# Substitutions in an antibody Fv against a single-strand binding protein

The surface this Fv covers is a run of strands and adjoining loops, rich in basic side chains, with exposed backbone and a few aromatic and aliphatic groups. It belongs to the single-strand binding protein/primosomal replication protein n from Dethiosulfovibrionaceae, and the sequence may represent just one domain. All the structures and binding outcomes here are computed, and none has been measured.

Target: MERLVNDIYLSGVLHFVKGDTRGENRLGSYFEFSLKREYRDMDGSDRVDYLRMRAFDPEIIRWLEAQEENTPIWVAGELRSSLGSGRIYVLVKKVQVLNQL

Starting Fv: VH: QVQLQQSGTELKKPGASVKISCKATGYSITDFDIEWIKQRPGHGLEWIGEIDPDEGKLNYNENFKGKATFTANTSSNTVYMQLSSLTSEDSAVYYCARFGPEGSLDYWGQGTLVTVSA VL: DIVMTQSQKFMSTSVGDRVSVTCKASQNIKKYLAWYQEKPGQSPKTLIYSATSRVSGVPDRFTGSASGTDFTLTITNVQSEDLAEYFCQQVYTRTLTFGGGTKLEIK

This is the structural model for those sequences.
């Protein structure tokens, strides 16, 4: 039986939609934020994406809570869907600042 | 284009109930929270609470617990607020509004006037 | 709950002027603040999110700023269509709270 692949790598800026971002689901307590990505779309228009992110690791959550809005970051994780809505989010496995460039 | 369409004006007697609908077009209600807001003359805007259809959460302002009840019908893309045991203090314009991805209420319904009088 | 105070209920100004609408939070809310404009007979609309970020399509004469728990909406070159009530809202806690509003009159 082959292993299922689910690896997501993204960069963008931290966007905190609301101050109270804590929630719970079957995986446990999580911290939710957006990865804001500004880009030029295939049709030449300027676009902004707000990609839904959830972190469950307490160390990652503490790190996120210490960061400022618009901090440039890199995220590694996997795609998941919400149980109730089926809506897609990224389960964050790793995060770091991109300010060393 | 995103639009929130609310049900029409309500005239009620004290002790009755009212159910206000908020139908979304241009997006799925499971994508964003819907907030409910009360506006009385001289009282500004007052947050009643929110429904989060993604994880099924309901959050109520303490002042409206027992007064307001939120429900949703995802197949009709509509959220509802019921107000119970109406008094003259409940006479107001009520808004539904979407909490958008930028961090504010980016689309508002047109408002529903509720008048409670004997 | 966090109390949002807009100390001026009414302000009067003239076309071309600069006016500042203020809002004070009862505790630190970081940048979790939005500004709304409600014109007569219309639903509110967002002007500013994250304390300082202008919504697309909002004229650049509207500017949000923050210092500690003090937040300001500044309108430069005021126009007659800016006749409205302006509300701040904190979005930091689970209970979202609005300021009391400031009615701007244009003479």
């Amino acid at each position: 039986m082959e292993r299922l692949v689910n690896d997501i790598y993204l960069s963008g800026v931290l966007h905190f939609v609301k101050g109270d971002t804590r929630g719970e689901n079957r995986l446990g307590s999580y911290f939710e934020f957006s990865l804001k990505r500004e880009y030029r779309d295939m049709d030449g228009s300027d676009r902004v994406d707000y990609l839904r992110m959830r972190a469950f690791d307490p160390e990652i959550i503490r790190w996120l809570e210490a960061q400022e809005e618009n901090t440039p970051i890199w995220v590694a994780g996997e795609l998941r869907s919400s149980l109730g809505s089926g809506r897609i989010y990224v389960l964050v496995k790793k995060v770091q600042v991109l300010n060393q460039l | 284009q995103v639009q929130l369409q609310q049900s029409g004006t309500e005239l009620k007697k004290p002790g009755a109930s009212v159910k206000i609908s908020c139908k979304a077009t241009g997006y799925s209600i499971t994508d964003f929270d819907i907030e409910w807001i009360k506006q009385r003359p001289g009282h500004g805007l007052e947050w009643i609470g929110e429904i989060d259809p993604d994880e099924g959460k309901l959050n109520y302002n303490e002042n409206f617990k027992g007064k307001a009840t939120f429900t949703a019908n995802t197949s009709s893309n509509t959220v509802y607020m019921q107000l119970s045991s109406l008094t003259s203090e409940d006479s107001a314009v009520y808004y539904c509004a979407r909490f958008g991805p930028e961090g504010s209420l980016d689309y508002w319904g047109q408002g529903t006037l509720v008048t409670v009088s004997a | 709950d966090i109390v949002m105070t807009q100390s001026q209920k009414f302000m009067s100004t003239s076309v071309g002027d600069r006016v500042s609408v203020t809002c004070k939070a009862s505790q630190n809310i970081k940048k979790y603040l939005a500004w709304y404009q409600e014109k007569p007979g219309q639903s509110p609309k967002t002007l500013i999110y994250s304390a300082t970020s202008r919504v697309s399509g909002v004229p650049d004469r509207f500017t949000g700023s923050a210092s500690g728990t003090d937040f300001t909406l500044t309108i430069t070159n005021v126009q007659s269509e800016d006749l409205a009530e302006y509300f701040c809202q904190q979005v930091y806690t689970r209970t979202l709270t609005f300021g009391g509003g400031t009615k701007l009159e244009i003479k």

Numbering is sequential along each chain. Binder residues are marked VH or VL, and unmarked residues are the target's.

In the starting model, VH Asp33, Glu35 and Glu50 gather around Lys18, while VH Asp31, Asp54 and Glu55 engage a basic patch formed by Arg52, Arg54 and Arg87. CDR-H3 lies against His15, Val17, Lys18 and Tyr50, and VL follows the loop from Phe16 to Asp20. Each variant is built on the incumbent, the best design so far, and compared with it.

1. VH Asp54 to Asn, VH Pro101 to Ile and VL Tyr32 to Ser are together predicted to weaken binding sharply. In the incumbent, VH Asp54 forms salt bridges with Arg52 and Arg54, VH Pro101 rests on Tyr50, and VL Tyr32 covers Phe16, Lys18 and Gly19. The variant gives up a charge, a backbone constraint and an aromatic ring at once. It has no reliable pose, so the blame cannot be divided.

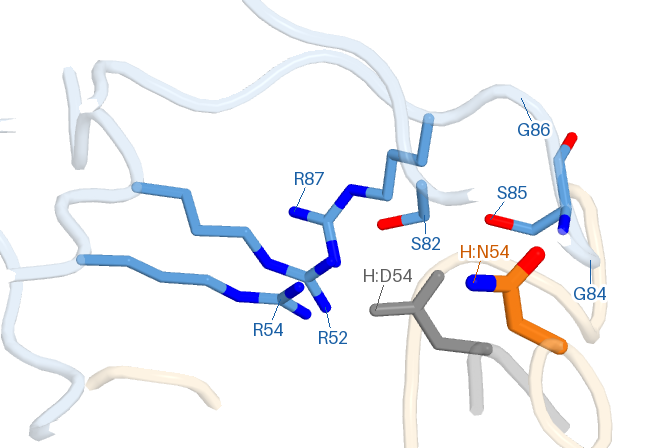
VH Asp54 to Asn, laid onto the earlier design's pose near Arg52, Arg54, Ser82, Ser85 and Arg87, with the old side chain gray, the new one orange and target residues blue. Only one of the repeated predictions is pictured each time, with dashes for its possible hydrogen bonds; the description keeps to bonds found in a majority of the models.

2. Combining VH Asp54 to Gly with VL Arg94 to Lys is predicted to strengthen binding. Glycine gives up the salt bridges and the hydrogen bonds to Ser82 and Ser85, but also removes a charge that sat close to Glu32. VL Lys94 still lies against Asp20, without the arginine's salt bridge. Nearby contacts rearrange: VH Asp52 pairs with Arg87, and the backbones of VH Thr30 and Asp31 hydrogen-bond to Arg87 and Arg52, respectively. These shifts may outweigh the losses, though neither substitution is isolated. Both go forward in the new incumbent.

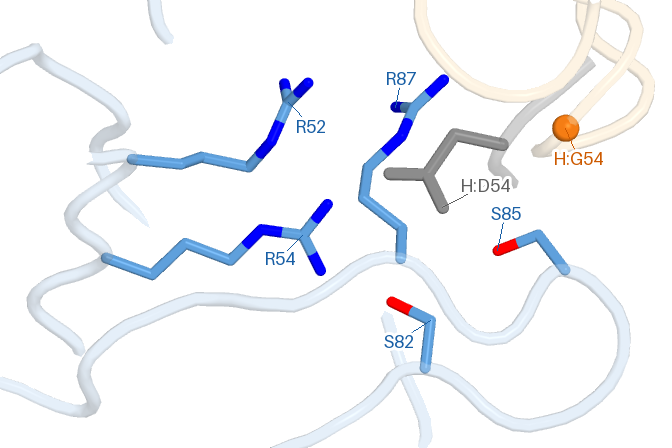
VH Asp54 to Gly, with Arg52, Arg54, Ser82, Ser85 and Arg87.

3. A variant carrying VH Asp52 to Tyr, VH Pro101 to Val and VH Gly103 to Ile is predicted to weaken binding greatly. It removes the carboxylate paired with Arg87, replaces the proline on Tyr50, and puts a branched side chain where glycine just grazes His15 and Val17. Crowding around CDR-H3 is plausible, but there is no dependable model of the complex to check.

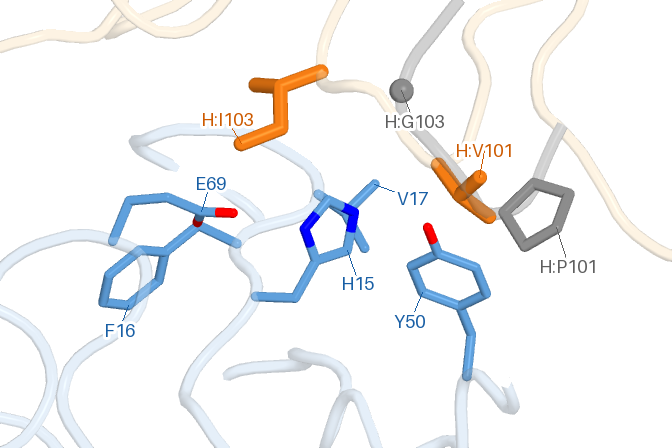
VH Pro101 to Val and VH Gly103 to Ile, with His15, Phe16, Val17, Tyr50 and Glu69.

4. VH Gly103 to Asp with VL Tyr49 to His is also predicted to weaken binding severely. Both original residues make only glancing contact, the glycine with His15 and Val17, the framework tyrosine with Lys36 and Tyr50. The variant cannot be placed with confidence. A light contact evidently need not mean spare room, and CDR-H3 may depend on glycine's small size or backbone freedom.

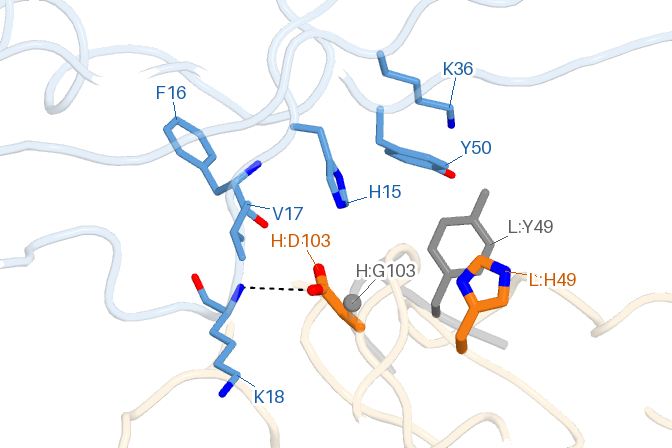
VH Gly103 to Asp and VL Tyr49 to His, with His15, Val17, Lys36 and Tyr50.

5. Together, VH Asp31 to Arg, VH Glu50 to Tyr and VL Tyr92 to Trp are predicted to weaken binding by a wide margin. The first brings positive charge toward the arginine patch, the second removes a partner of Lys18, and the third enlarges a residue whose backbone bonds to that of Asp20. Poorer charge complementarity is a reasonable suspect, although no convincing pose emerges to confirm it.

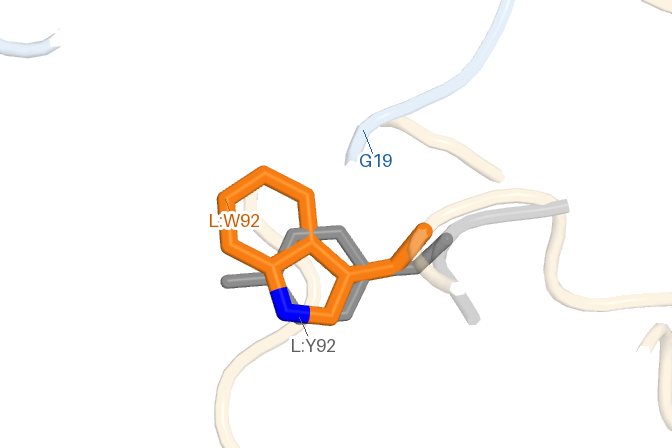
VL Tyr92 to Trp, beside Gly19.

6. On its own, VL Tyr32 to Pro is predicted to weaken binding. Tyrosine spreads over Phe16, Lys18 and Gly19, whereas proline only brushes Phe16. New hydrogen bonds elsewhere, including one from VL Lys30 to the Glu65 backbone, do not compensate. This suggests that the broad face of the ring matters.

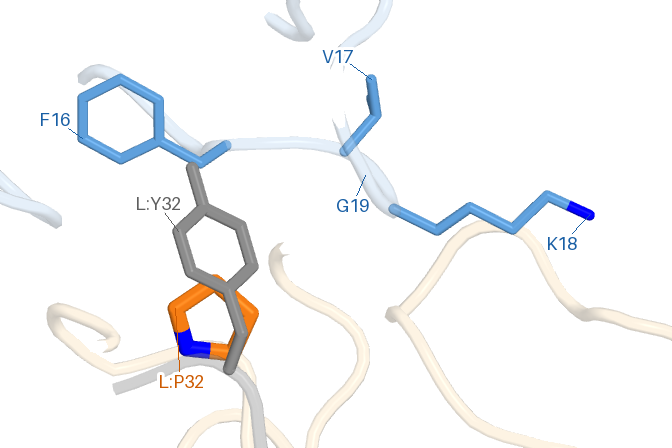
VL Tyr32 to Pro, with Phe16, Val17, Lys18 and Gly19.

7. VH Asp52 to Phe, VL Tyr49 to Phe and VL Ser50 to Thr are jointly predicted to weaken binding. VH Phe52 lies against Arg87 in place of a salt bridge, and VH Glu55 also loses its pairing with that arginine. VL Phe49 makes no persistent contact, while VL Thr50 settles against Glu69. The added packing apparently fails to repay the losses, but the three effects cannot be separated.

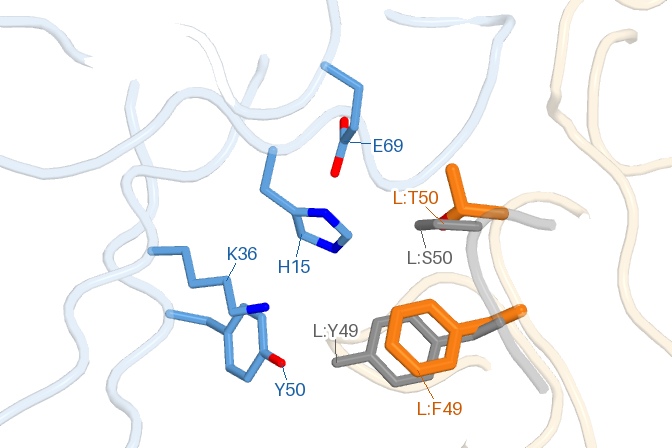
VL Ser50 to Thr and VL Tyr49 to Phe, with His15, Lys36, Tyr50 and Glu69.

8. The single substitution VL Tyr32 to Arg is predicted to weaken binding. Arginine keeps the contact with Phe16 but leaves Lys18 and Gly19, and the backbone hydrogen bond between VL Tyr92 and Asp20 disappears. VL Lys31 gains a salt bridge with Glu68, to no net benefit. Like proline, arginine seems unable to cover this loop as an aromatic ring does.

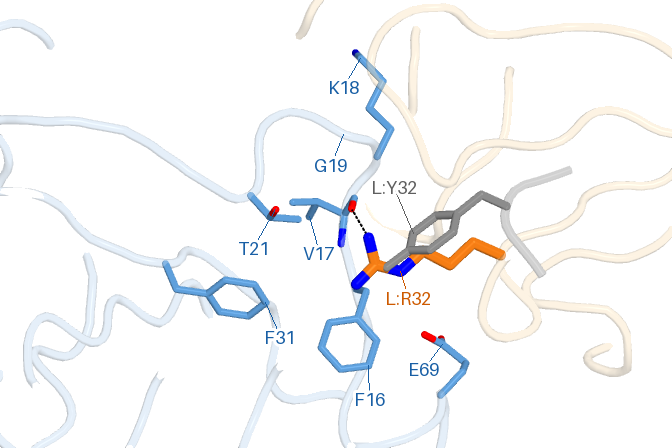
VL Tyr32 to Arg, with Phe16, Val17, Lys18, Gly19 and their neighbors.

9. VH Asp52 to Thr is predicted to leave binding essentially unchanged. Threonine hardly reaches Arg87, and VH Glu55 moves from that arginine to Ser85, but VH Asp33 takes up a salt bridge with Arg87. A neighboring carboxylate can apparently stand in, making the charge at VH position 52 dispensable. The incumbent stays, with its aspartate.

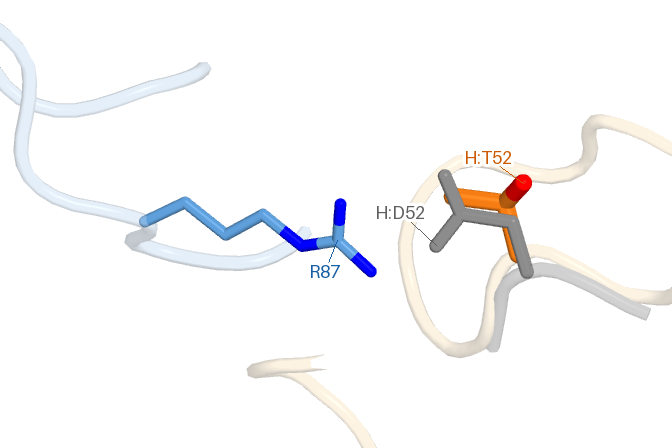
VH Asp52 to Thr, beside Arg87.

10. With VH Gly103 to Val alone, the variant is predicted to weaken binding drastically. No trustworthy pose remains, and this time a single substitution is responsible. Valine may not fit beside His15 and Val17, or it may prevent a loop conformation that glycine allows. Either could also account for the results with isoleucine and aspartate here.

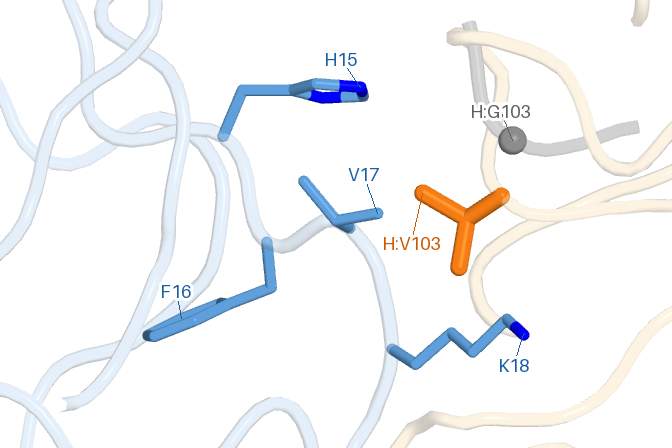
VH Gly103 to Val, with His15, Phe16, Val17 and Lys18.

11. VH Asp52 to Trp is predicted to weaken binding. The indole lies against Arg52 instead of pairing with Arg87. That arginine gains VH Asp31 as a partner but loses VH Glu55 and the backbone of VH Thr30. Since threonine removes the same charge at no apparent cost, bulk is the likelier problem, which would also fit the phenylalanine and tyrosine variants.

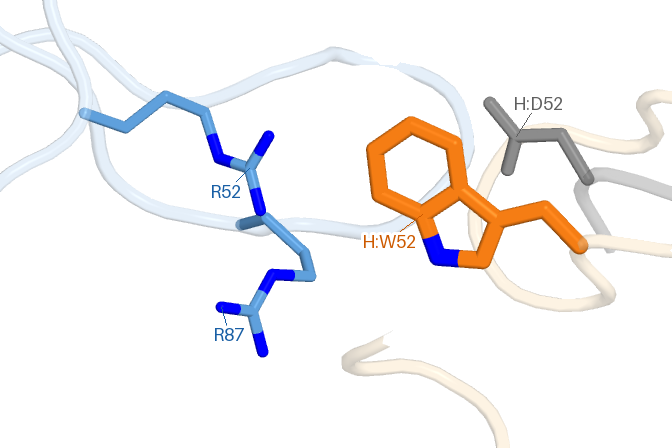
VH Asp52 to Trp, with Arg52 and Arg87.

12. The combination of VH Thr30 to Val, VH Asp31 to Glu and VH Gly54 to Asp is predicted to strengthen binding. VH Val30 rests on Ser85, and the longer VH Glu31 lies along Arg87. The restored VH Asp54 pairs with Arg54, hydrogen-bonds to Ser82 and Ser85, and also packs against Arg87, while VH Asp52 and Glu55 lose their salt bridges to that residue. Glycine is thus not required at VH position 54, and aspartate's value may depend on its neighbors. All three go into the new incumbent, with the credit unassigned.

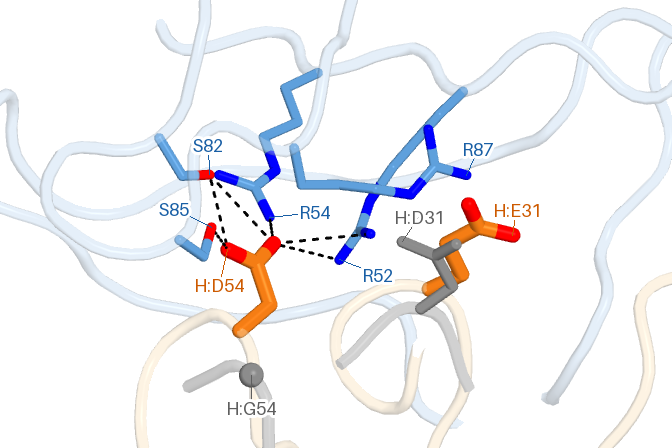
VH Gly54 to Asp and VH Asp31 to Glu, with Arg52, Arg54, Ser82, Ser85 and Arg87.

13. Pairing VH Phe99 to Lys with VH Gly103 to Ala is predicted to weaken binding greatly. The phenylalanine packs against Val17 and Lys18, so lysine would put a positive charge by a hydrophobic residue and a like charge. Alanine adds a methyl group at a position already sensitive to valine. Without a credible pose, either or both could be responsible.

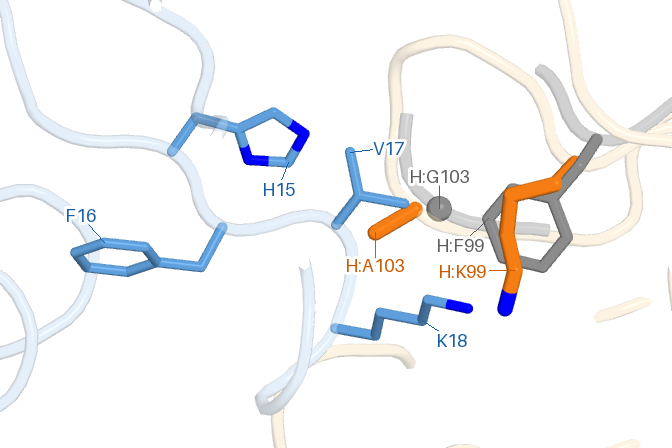
VH Phe99 to Lys and VH Gly103 to Ala, with His15, Phe16, Val17 and Lys18.

14. VH Phe99 to Leu is predicted to weaken binding. Leucine still packs against Val17 and Lys18, so the direct contacts do not explain the result. Elsewhere, VL Tyr92 gains contact with Gly19, but the salt bridges from VH Glu35 to Lys18 and from VH Lys57 to Asp20 are lost. The ring may help position the surrounding polar groups.

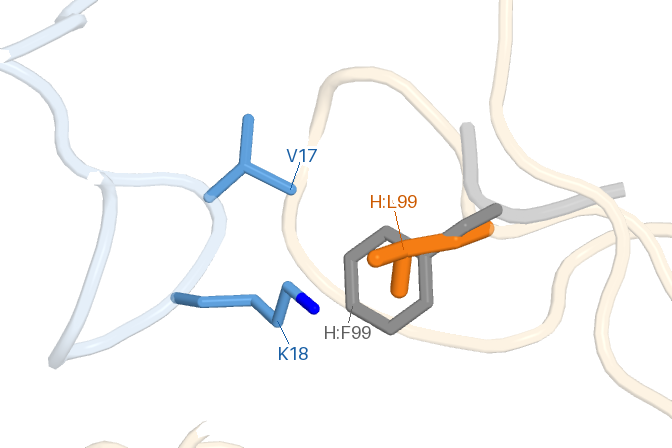
VH Phe99 to Leu, with Val17 and Lys18.

15. VH Gly103 to Leu with VL Val91 to Gln is predicted to weaken binding sharply. VL Val91 holds Gly19 through a backbone hydrogen bond, which glutamine could in principle keep, but the complex cannot be modelled reliably. The result matches the other replacements of VH Gly103 and says little about the glutamine itself.

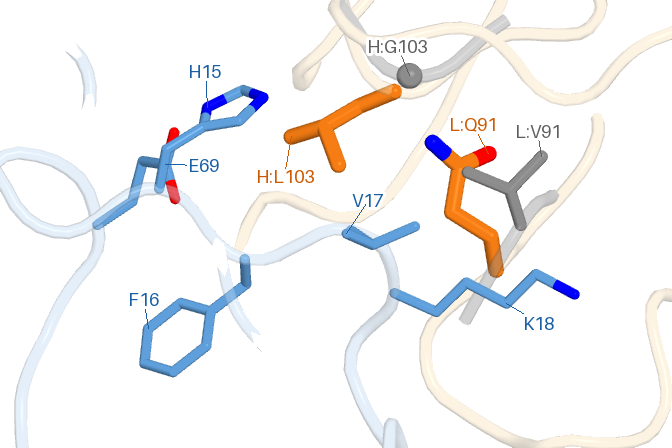
VH Gly103 to Leu and VL Val91 to Gln, with His15, Phe16, Val17, Lys18 and Glu69.

16. VL Tyr32 to Phe is predicted to strengthen binding. The ring covers Phe16, Lys18 and Gly19 just as before, so the contacts offer no direct explanation. Tyrosine's hydroxyl has no evident hydrogen-bond partner on the target, and removing it may spare the cost of desolvating a polar group while keeping the packing. This variant becomes the incumbent.

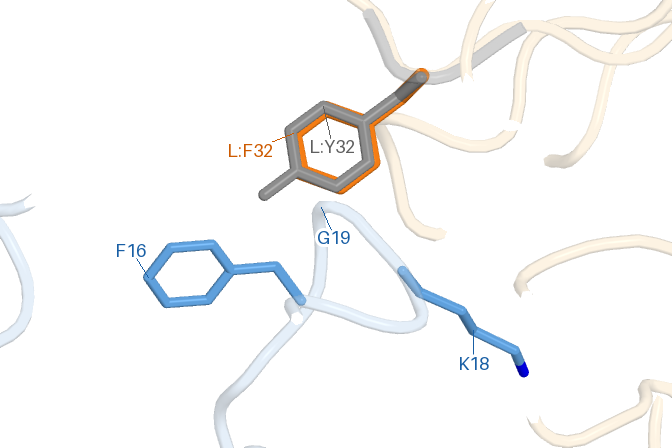
VL Tyr32 to Phe, with Phe16, Lys18 and Gly19.

17. VH Phe99 to Leu, now alongside VL Phe32, is predicted to make little difference to binding. Leucine again keeps its contacts with Val17 and Lys18, and VH Glu35 again loses its salt bridge, but no loss is seen at VH Lys57. The earlier penalty may therefore depend on context, and the VH Glu35 bridge alone is unlikely to explain it. The incumbent keeps its phenylalanine.

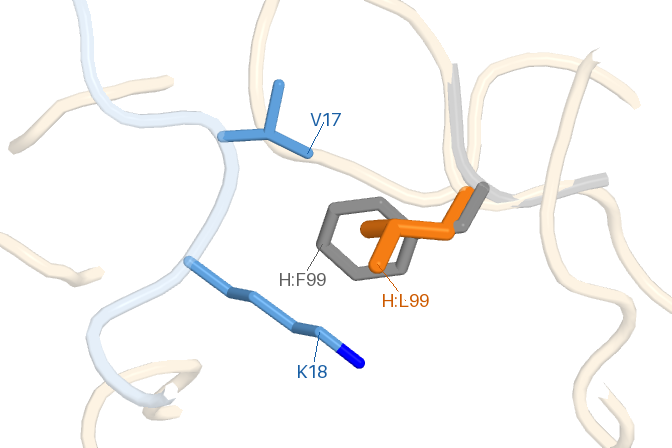
VH Phe99 to Leu in the VL Phe32 background, with Val17 and Lys18.

The best design overall is variant 16, which has a confidently modelled interface and is predicted to bind far more strongly than the starting Fv. It differs by VH Thr30 to Val, VH Asp31 to Glu, VL Tyr32 to Phe and VL Arg94 to Lys, with VH Asp54 back as it began.

Final Fv: VH: QVQLQQSGTELKKPGASVKISCKATGYSIVEFDIEWIKQRPGHGLEWIGEIDPDEGKLNYNENFKGKATFTANTSSNTVYMQLSSLTSEDSAVYYCARFGPEGSLDYWGQGTLVTVSA VL: DIVMTQSQKFMSTSVGDRVSVTCKASQNIKKFLAWYQEKPGQSPKTLIYSATSRVSGVPDRFTGSASGTDFTLTITNVQSEDLAEYFCQQVYTKTLTFGGGTKLEIK

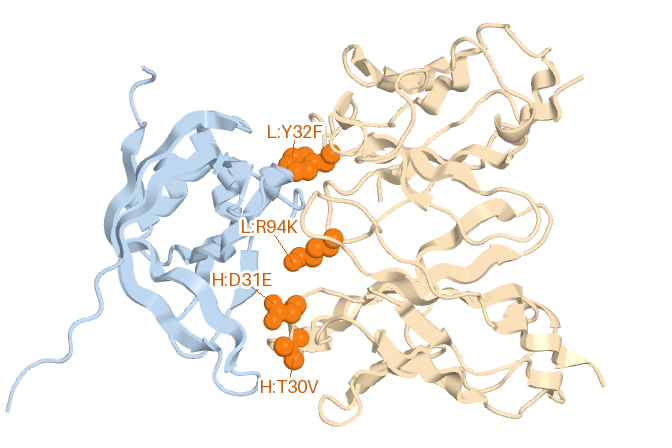
The whole final complex, with the target pale blue, the binder pale orange and side chains that differ from the start as orange spheres.

For this target, the predictions favor an acidic VH surface. In the final model, VH Asp33, Glu35 and Glu50 surround Lys18, and VH Glu31, Asp54 and Glu55 meet the arginine patch, with VH Val30 against Ser85. The charges reverse at Asp20, which pairs with VH Lys57 and VL Lys94. Backbone hydrogen bonds tie VH Pro101 and Glu102 to His15, and VL Val91 and Tyr92 to Gly19 and Asp20. Most of these positions were never varied alone, so their individual weight is uncertain.

The clearest predicted preferences concern shape: an aromatic ring at VL position 32, ideally phenylalanine, and glycine at VH position 103. VH position 99 suits a hydrophobic side chain, with phenylalanine safer than leucine, and VH position 52 suits a small polar one. The models argue against proline or arginine at VL position 32, large rings at VH position 52 and added bulk at VH position 103. More tentatively, they also disfavor new positive charge facing Lys18 or the arginine patch.